# Sequential redesign of a three-helix minibinder against a DUF302 domain-containing protein

The target was a DUF302 domain-containing protein; the sequence used may represent a single domain of it.

Target sequence: MKKLLSKWLLGNIAEKYTTNAPFGKVFETLTEVVKDYDFNVVAVHDLKETFKKKNLPIPNDFEYRIVQICNAEKSHRALTKMSFDMGIMMPKSIIIAQKNGQTSLRFMKMKPWMVGLMFPEINIAPMSKMVMKTITEIVKETIKKVK

The binder was a 69-residue minibinder, and the first parent sequence was the following.

Starting design: GLSPAEALFAWVSQFPPEEAFERSLKGFAKYVKFQGGVPEETLREFVSFARLFRPDFTLEELKEYLKNN

Predicted starting complex, target first:
């Protein structure tokens, strides 16, 4: 059950975009594009640096950052007008990683109906669609700009 | 906080398969009502998910359920 559910989730909700552009350029461009869509970067977790500080071996050509983004107005509306439990879905994360000469951007694109299952008492679809569309456009614009 | 995938996994894992199926079906029907209908592609996506809990569930069964709910 759990293995099948995990495989289904990764196959149905994980999005991945790749580029040959350098990791640093992709990261810088992503952080600029996020602002153009009225989101802010609220945290960046640099796992390469975490592993270095822990004296763990770092593979060659390895970069891995988890970029957490938020729109304060949308988050405020979700928590105060829709459901206090919406915080379990926040903040949104975009993974930027480098391996084997390629930089990738990854994020979970929850379908609106999936979010609806967790919050069946409210019409979550308009906000869910808008947020997922916005994150998708951020990633696509980032890829376009680094070409 | 939990990723969206971790949230969905946690939500479905708290129930036995039969209850997970019924709750998902009821929740999906409410979602469909909120939208005033959904594309066939969305119906097929839900059937794929629901078959994790009830492998013999079909699109025809879903359509019949939605007609009455």
């Amino acid at each position: 059950m759990k293995k099948l559910l995990s495989k289904w989730l990764l196959g149905n909700i994980a999005e991945k975009y790749t580029t040959n552009a350098p990791f640093g350029k992709v990261f810088e461009t992503l952080t600029e594009v996020v602002k153009d869509y009225d989101f802010n970067v609220v945290a960046v977790h640099d796992l390469k640096e975490t592993f270095k500080k822990k004296n763990l071996p770092i593979p060659n050509d390895f970069e891995y950052r988890i970029v957490q983004i938020c729109n304060a107005e949308k988050s405020h509306r979700a928590l105060t007008k829709m459901s206090f439990d919406m915080g379990i879905m926040m903040p949104k994360s975009i993974i930027i990683a480098q391996k084997n000469g390629q930089t990738s951007l990854r994020f979970m694109k929850m379908k609106p109906w999936m979010v609806g299952l967790m919050f069946p008492e409210i019409n979550i679809a308009p906000m869910s669609k808008m947020v997922m569309k916005t994150i998708t456009e951020i990633v696509k614009e980032t890829i376009k700009k680094v070409k | 906080g939990l990723s969206p995938a971790e949230a969905l996994f946690a939500w479905v894992s708290q129930f036995p398969p039969e209850e997970a199926f019924e709750r998902s079906l009821k929740g999906f029907a409410k979602y469909v009502k909120f939208q005033g209908g959904v594309p066939e592609e969305t119906l097929r996506e839900f059937v794929s998910f629901a078959r994790l809990f009830r492998p013999d569930f079909t699109l025809e069964e879903l359509k019949e359920y939605l007609k009455n709910n």

All structures here are models, and every effect on binding is likewise a computed judgement, drawn from how a structure prediction model rated the interface; nothing was measured.

The modelled site on the target was largely hydrophobic. It combined an N-terminal helix (K2, L4, L5, W8, L9), a second helical stretch around W113, L117 and M118, and neighbouring residues such as I88, M89, M108 and M110. Polar character came mainly from K111, N123 and K129. The binder covered this surface with three helices. Helix 1 placed L8, F9, W11 and V12 against the target's methionines and leucines. Helix 2 brought F28 and Y31 to W113, and F34 and Q35 to N123. Helix 3 set E45, F46, F49 and L52 around W8, K111 and W113. In each step below, mutations were made in the current parent sequence and the result was compared with it.

## 1. Step 1: E45Y

E45 sat on helix 3 of the binder, where it formed a salt bridge with target K111 and both hydrogen-bonded to and packed against W113. The mutation replaced this acid with a larger, uncharged aromatic residue. E45Y was predicted to impair binding, and the parent sequence was retained. The model did not place Y45 reliably, so its contacts could not be read. Tyrosine cannot form the salt bridge, but whether that loss or the bulkier ring was responsible remained open.

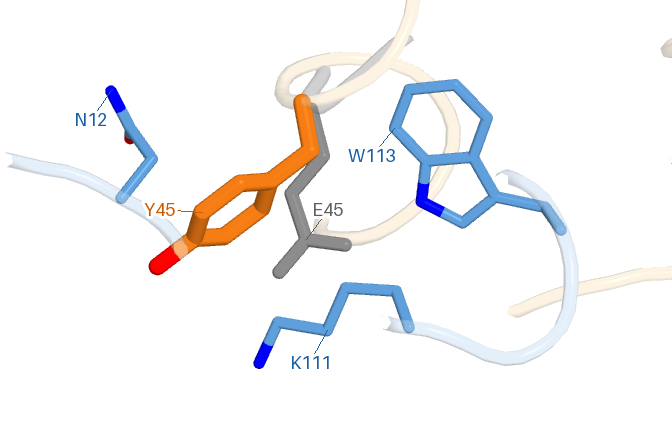
Close-up of E45Y, with the old side chain in gray, the new one in orange and target residues N12, K111 and W113 in blue. Throughout, dashed lines are the polar contacts of just the one model drawn; the text goes by what most predictions agree on, which may be fewer bonds.

## 2. Step 2: F53L

F53, near the end of helix 3, rested against M1 at the start of the target chain. Leucine kept the position hydrophobic but removed the ring. The mutant was expected to bind about as well as the parent sequence, which was kept. L53 made only a marginal contact with M1, while binder F49 gained one with L5. The contact between F53 and M1 probably contributed little.

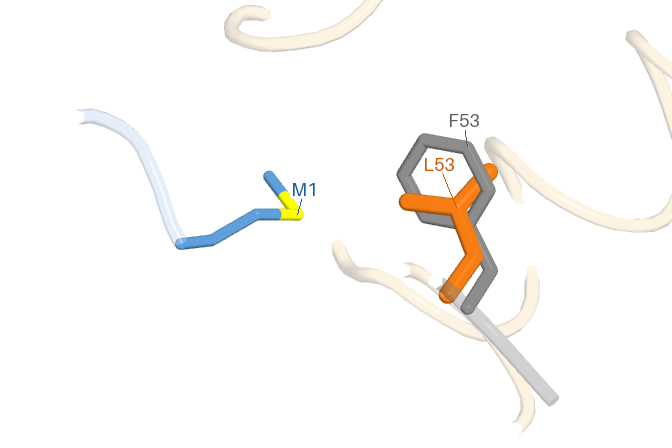
Close-up of F53L, with target residue M1.

## 3. Step 3: A7V/F49L

Two mutations were made together. A7, on helix 1, touched target I88; F49, on helix 3, lay against W8, W113 and L117. Valine enlarged the first side chain, and leucine removed the aromatic ring from the second. The double mutant was predicted to be a weaker binder and was not carried forward. Neither new side chain was positioned dependably. Losing the ring beside two tryptophans may have mattered, but the pair could not be separated.

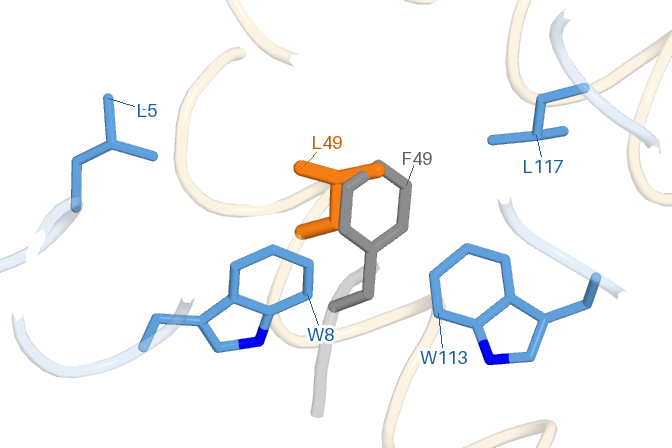
Close-up of F49L, with target residues L5, W8, W113 and L117.

## 4. Step 4: F28K

F28 on helix 2 packed against target W113. The mutation exchanged its aromatic ring for a long, positively charged chain. Binding was predicted to be impaired, and F28 stayed in the parent sequence. K28 had no trustworthy placement in the model. The likely reason is that lysine offers no ring to set against W113.

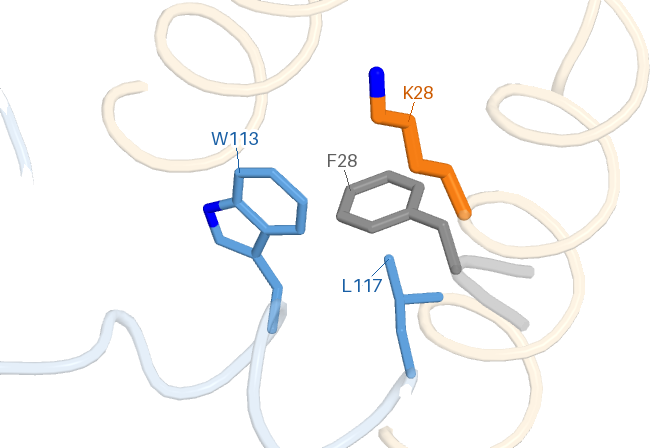
Close-up of F28K, with target residues W113 and L117.

## 5. Step 5: F9L

F9 on helix 1 contacted K2 and L5 on the target's N-terminal helix. Leucine is smaller and not aromatic. This mutation was predicted to improve binding, and F9L entered the parent sequence. L9 kept its contact with L5 and gave up the one with K2; elsewhere, binder F34 gained E121 and F49 gained L5. A compact aliphatic side chain apparently suited L5 better than a ring did.

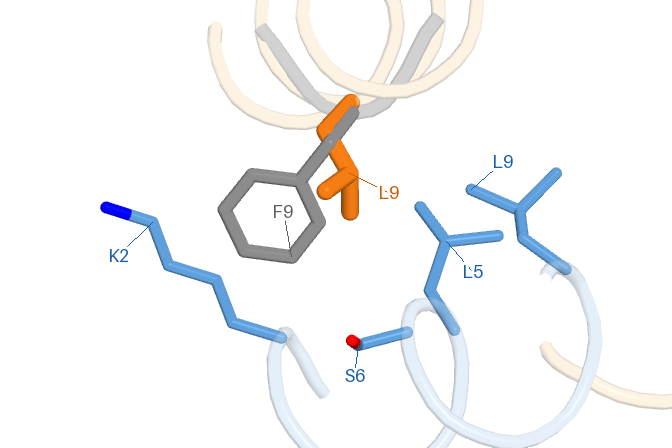
Close-up of F9L, with target residues K2, L5, S6 and L9.

## 6. Step 6: T42M/E45V

Both mutations fell on helix 3. T42 touched W113, and E45 still held its salt bridge with K111 and its hydrogen bond to W113. Methionine lengthened the first side chain, while valine replaced the acid with a short hydrophobic group. The double mutant was expected to be a much weaker binder, and the parent sequence was unchanged. Neither residue was confidently placed. Valine cannot replace the polar contacts of E45, but the share of the loss due to each mutation is unknown.

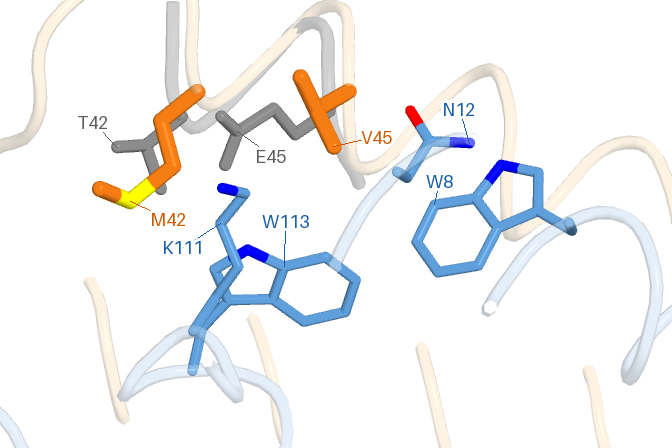
Close-up of T42M and E45V, with target residues W8, N12, K111 and W113.

## 7. Step 7: L8F

L8 on helix 1 lay among target residues M110, M114 and M118. Phenylalanine kept the position hydrophobic and added a larger, aromatic side chain. The mutation was predicted to improve binding strongly, and L8F joined the parent sequence. F8 retained all three methionine contacts and added L9 and L117. Binder A7 also regained I88, whereas F49 lost L117. The larger side chain probably covered more of this greasy surface.

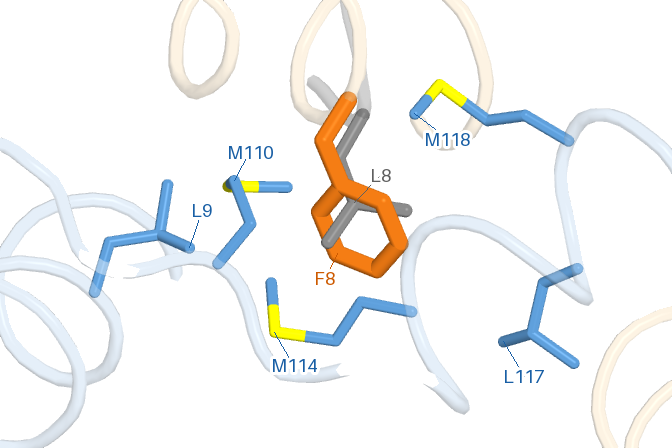
Close-up of L8F, with target residues L9, M110, M114, L117 and M118.

## 8. Step 8: L2V/F28H

L2, in the loop before helix 1, packed against I88, and F28 on helix 2 again faced W113. Valine shortened the first side chain; histidine kept a ring at the second but made it more polar. Binding was predicted to be essentially unchanged, so the parent sequence stood. V2 made only slight contacts with I88 and M90, while H28 remained against W113. The retained ring may explain why position 28 tolerated the exchange, although opposing effects of the two mutations cannot be excluded.

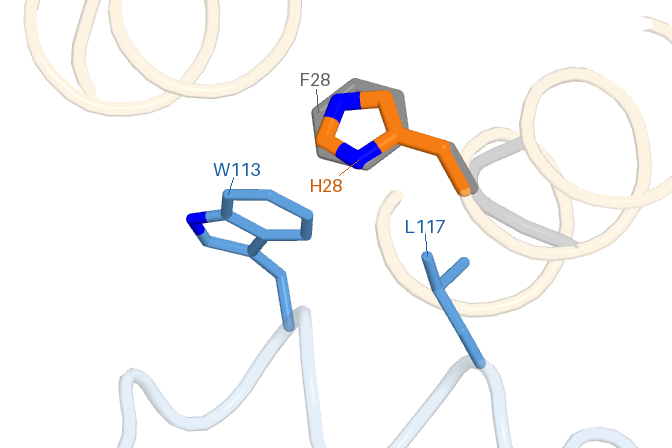
Close-up of F28H, with target residues W113 and L117.

## 9. Step 9: P4V/F8W

P4, on helix 1, contacted M89 and M110. F8, on the same helix, contacted L9, M110, M114, L117 and M118. Valine replaced the proline, and tryptophan enlarged the aromatic group at position 8. The double mutant was predicted to bind far more weakly and was discarded. V4 kept both of its contacts, and W8 of the binder lost only L117. So large an effect is not explained by these contacts; the bulkier indole may have fitted poorly, but P4V was not tested separately.

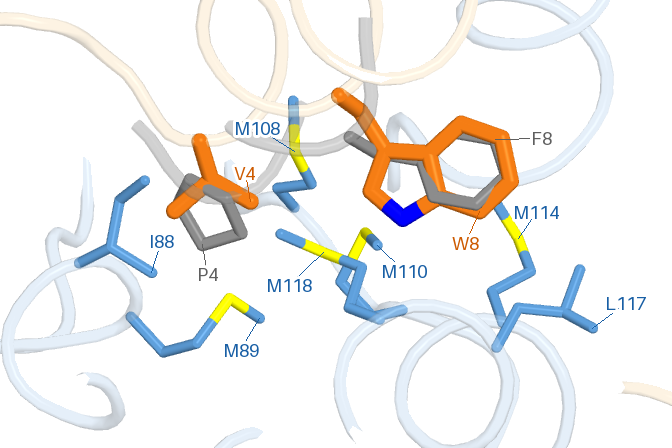
Close-up of P4V and F8W, with target residues I88, M89, M108, M110, M114, L117 and M118.

## 10. Step 10: S13T/S48A

S13 on helix 1 made marginal contact with K2 and L5, while S48 on helix 3 hydrogen-bonded to target W8. Threonine added a methyl group at position 13, and alanine removed the hydroxyl at position 48. The combination was expected to be a weaker binder, and neither mutation was kept. T13 packed more firmly against K2, but A48 was left with only slight contact to W8. Loss of the hydrogen bond is the likelier cause, though the mutations were not separated.

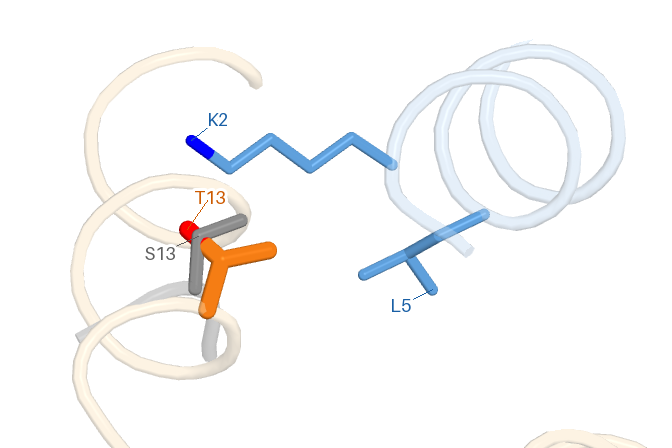
Close-up of S13T, with target residues K2 and L5.

## 11. Step 11: F34M/E45I

F34 on helix 2 touched E121, I122 and N123. E45 on helix 3 kept its salt bridge with K111 and its contacts with W113. Methionine gave position 34 a flexible, non-aromatic chain, and isoleucine made position 45 hydrophobic. Together they were predicted to improve binding, and both entered the parent sequence. M34 kept only N123, while I45 contacted W8 and K111. Binder W11 gained a hydrogen bond to the backbone of L117, but A7 lost I88, K30 lost its packing on P120 and Q35 lost its hydrogen bond to N123. Hydrophobic contact between I45 and W8 may have helped; the contacts do not show which mutation mattered more.

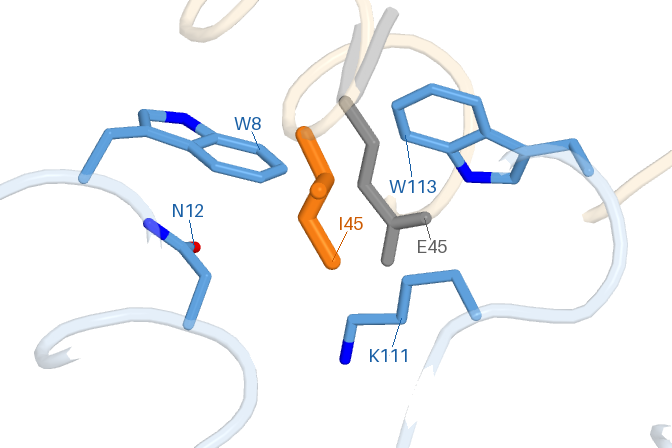
Close-up of E45I, with target residues W8, N12, K111 and W113.

## 12. Step 12: T42I

T42 on helix 3 now grazed W113. Isoleucine removed its hydroxyl and added hydrophobic bulk. The mutation was predicted to impair binding, and T42 was retained. I42 made the same marginal contact with W113, so the contacts do not account for the result.

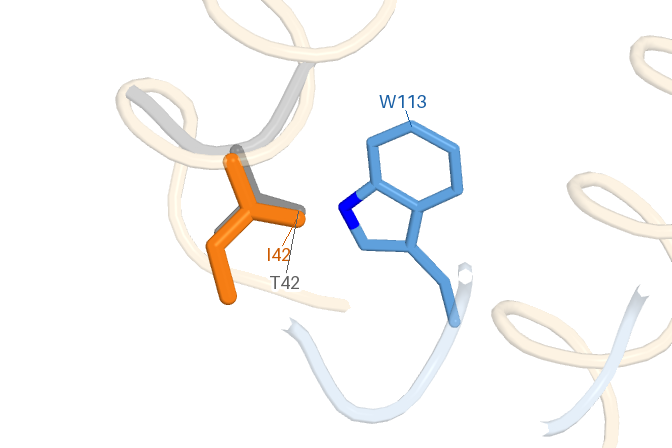
Close-up of T42I, with target residue W113.

## 13. Step 13: L9W/W11F

On helix 1, L9 packed against target L5, and W11 contacted L117 and M118 while hydrogen-bonding to the backbone of L117. Tryptophan greatly enlarged position 9; phenylalanine kept a ring at position 11 without a polar group. The double mutant was expected to be a much weaker binder, and the parent sequence was kept. W9 reached M1, K2 and L5, and F11 held both of its packing contacts but lost the hydrogen bond. That loss is one plausible cause and the bulk at position 9 another; the pair does not distinguish them.

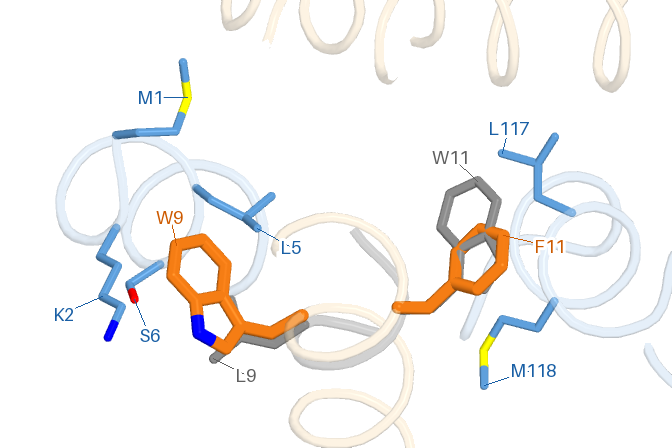
Close-up of L9W and W11F, with target residues M1, K2, L5, S6, L117 and M118.

## 14. Step 14: F8L

F8 on helix 1 contacted L9, M110, M114, L117 and M118. The mutation restored the starting leucine in the newer parent sequence. It was predicted to weaken binding greatly, and F8 was retained. L8 reached only M114 and M118. A backbone-to-backbone hydrogen bond between binder L2 and target I88, and a contact from P4 to M108, appeared but evidently did not compensate. As a single mutation, this supports the inference that the larger hydrophobic side chain suited the pocket.

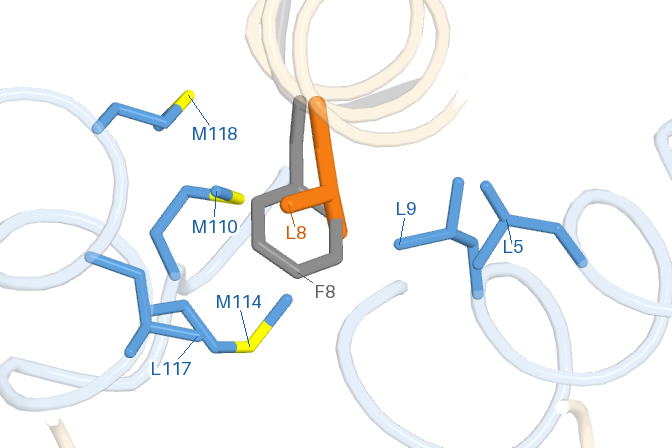
Close-up of F8L, with target residues L5, L9, M110, M114, L117 and M118.

## 15. Step 15: F15W/K30R

F15, in a loop, had no lasting contact with the target. K30 on helix 2 hydrogen-bonded to the backbone of P120. Tryptophan enlarged the former, while arginine preserved the positive charge of the latter. Predicted binding did not change appreciably, and the parent sequence was kept. W15 still made no stable contact, and R30 preserved the hydrogen bond. Q35 regained its hydrogen bond to N123, while F8 lost L9. The similar chemistry of lysine and arginine fits the neutral result.

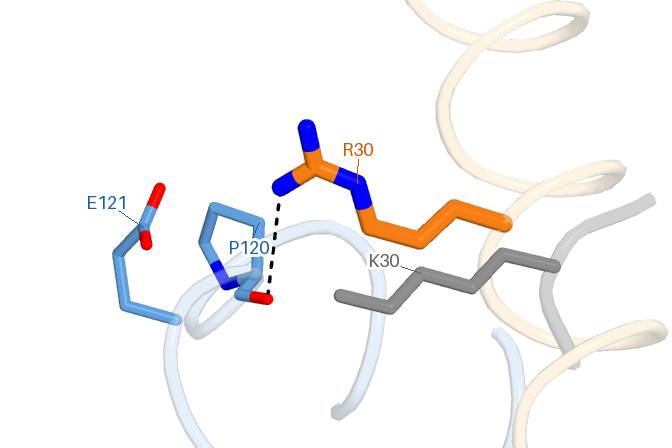
Close-up of K30R, with target residues P120 and E121.

## 16. Step 16: F49L

F49 on helix 3 packed against target L5, W8 and W113. Here leucine was introduced alone. The mutant was predicted to be a far weaker binder, and F49 remained. The model gave no dependable position for L49. Leucine is hydrophobic too, so the missing aromatic ring is the probable reason.

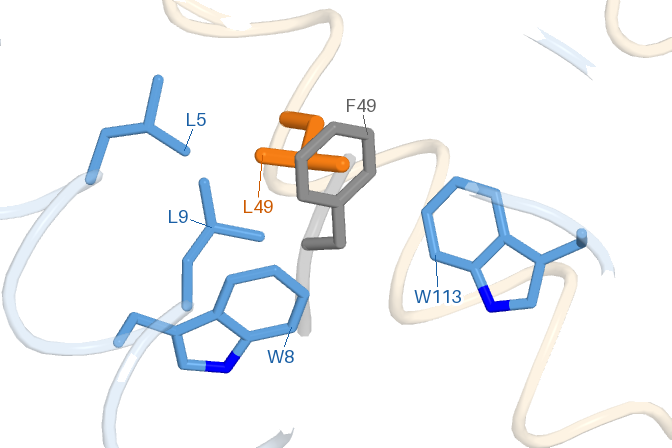
Close-up of F49L, with target residues L5, W8, L9 and W113.

## 17. Step 17: E22R/K30R

E22 on helix 2 had no stable target contact, and K30 on the same helix hydrogen-bonded to the backbone of P120. Arginine reversed the charge at position 22 and conserved it at position 30. The double mutant was expected to bind about as strongly as the parent sequence, which was not replaced. R22 remained without a lasting contact, and R30 kept the hydrogen bond. With the interface contacts at both positions preserved, little change would be expected.

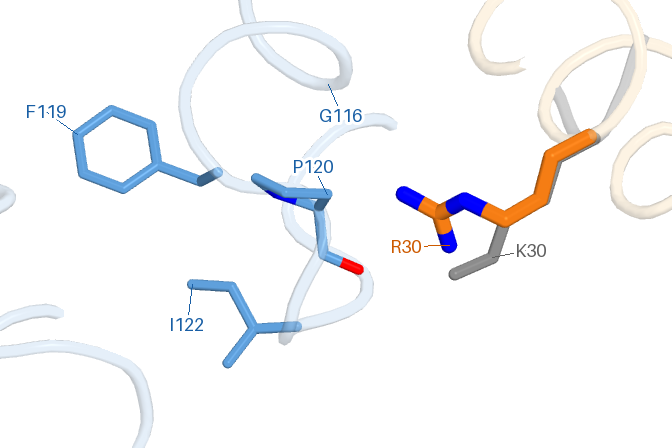
Close-up of K30R, with target residues G116, F119, P120 and I122.

## 18. Step 18: L2F/S24P

L2 in the N-terminal loop packed against I88, and S24 on helix 2 only brushed L117. Phenylalanine enlarged the first side chain, and proline replaced the second. Binding was predicted to stay about the same, and the parent sequence was kept. F2 still packed against I88, and P24 still made a slight contact with L117. Binder L9 gained target L9, Y31 gained G116 and M34 gained I122; F8 lost L117, P17 lost M1 and K30 lost its hydrogen bond to P120. These scattered gains and losses may have offset one another.

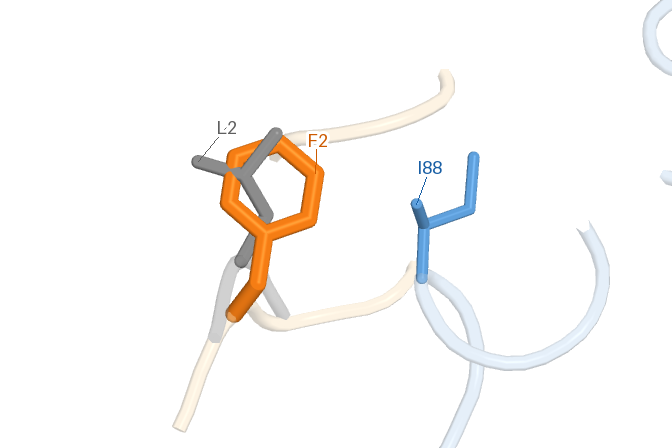
Close-up of L2F, with target residue I88.

## The final design

The best design was the parent sequence established in step 11. It differed from the start by L8F, F9L, F34M and E45I, and was predicted to be a far stronger binder than the starting design.

Final design: GLSPAEAFLAWVSQFPPEEAFERSLKGFAKYVKMQGGVPEETLRIFVSFARLFRPDFTLEELKEYLKNN

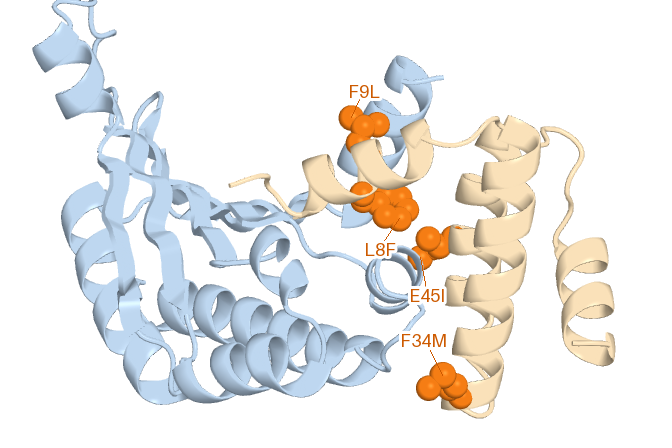
The whole final complex, with the target in pale blue, the binder in pale orange and the side chains that differ from the start shown as orange spheres.

## What this target wants from a binder

The predictions favor a hydrophobic interface with well-matched side-chain sizes. The clearest lesson lies at binder position 8, where phenylalanine outperformed leucine in both directions of exchange, among target residues L9, M110, M114, L117 and M118. Tryptophan there is best avoided, although it was tested only with P4V. Position 49 also calls for phenylalanine, beside L5, W8 and W113: leucine did badly alone as well as in a pair. Position 9 favors leucine over phenylalanine against L5, and tryptophan fared badly in combination with W11F.

Opposite W113, position 28 appears to need a ring. Lysine was unfavorable, while histidine was tolerated alongside L2V. Position 45 is less simple: tyrosine was worse than glutamate, valine failed together with T42M, and isoleucine succeeded together with F34M. Isoleucine is therefore a reasonable choice, but neither its own effect nor that of M34 was isolated. Threonine is preferred to isoleucine at position 42, for reasons the contacts do not reveal.

Polar contacts also deserve care. The predictions favor keeping S48, which hydrogen-bonds to W8, and W11, which hydrogen-bonds to the backbone of L117, though both were altered only within pairs. Position 30 accepted lysine or arginine, and position 53 accepted phenylalanine or leucine. Position 2 tolerated valine or phenylalanine in place of leucine, again only in pairs. Y31, F46 and L52 also contribute modelled contacts, but they were never varied, so their importance remains untested.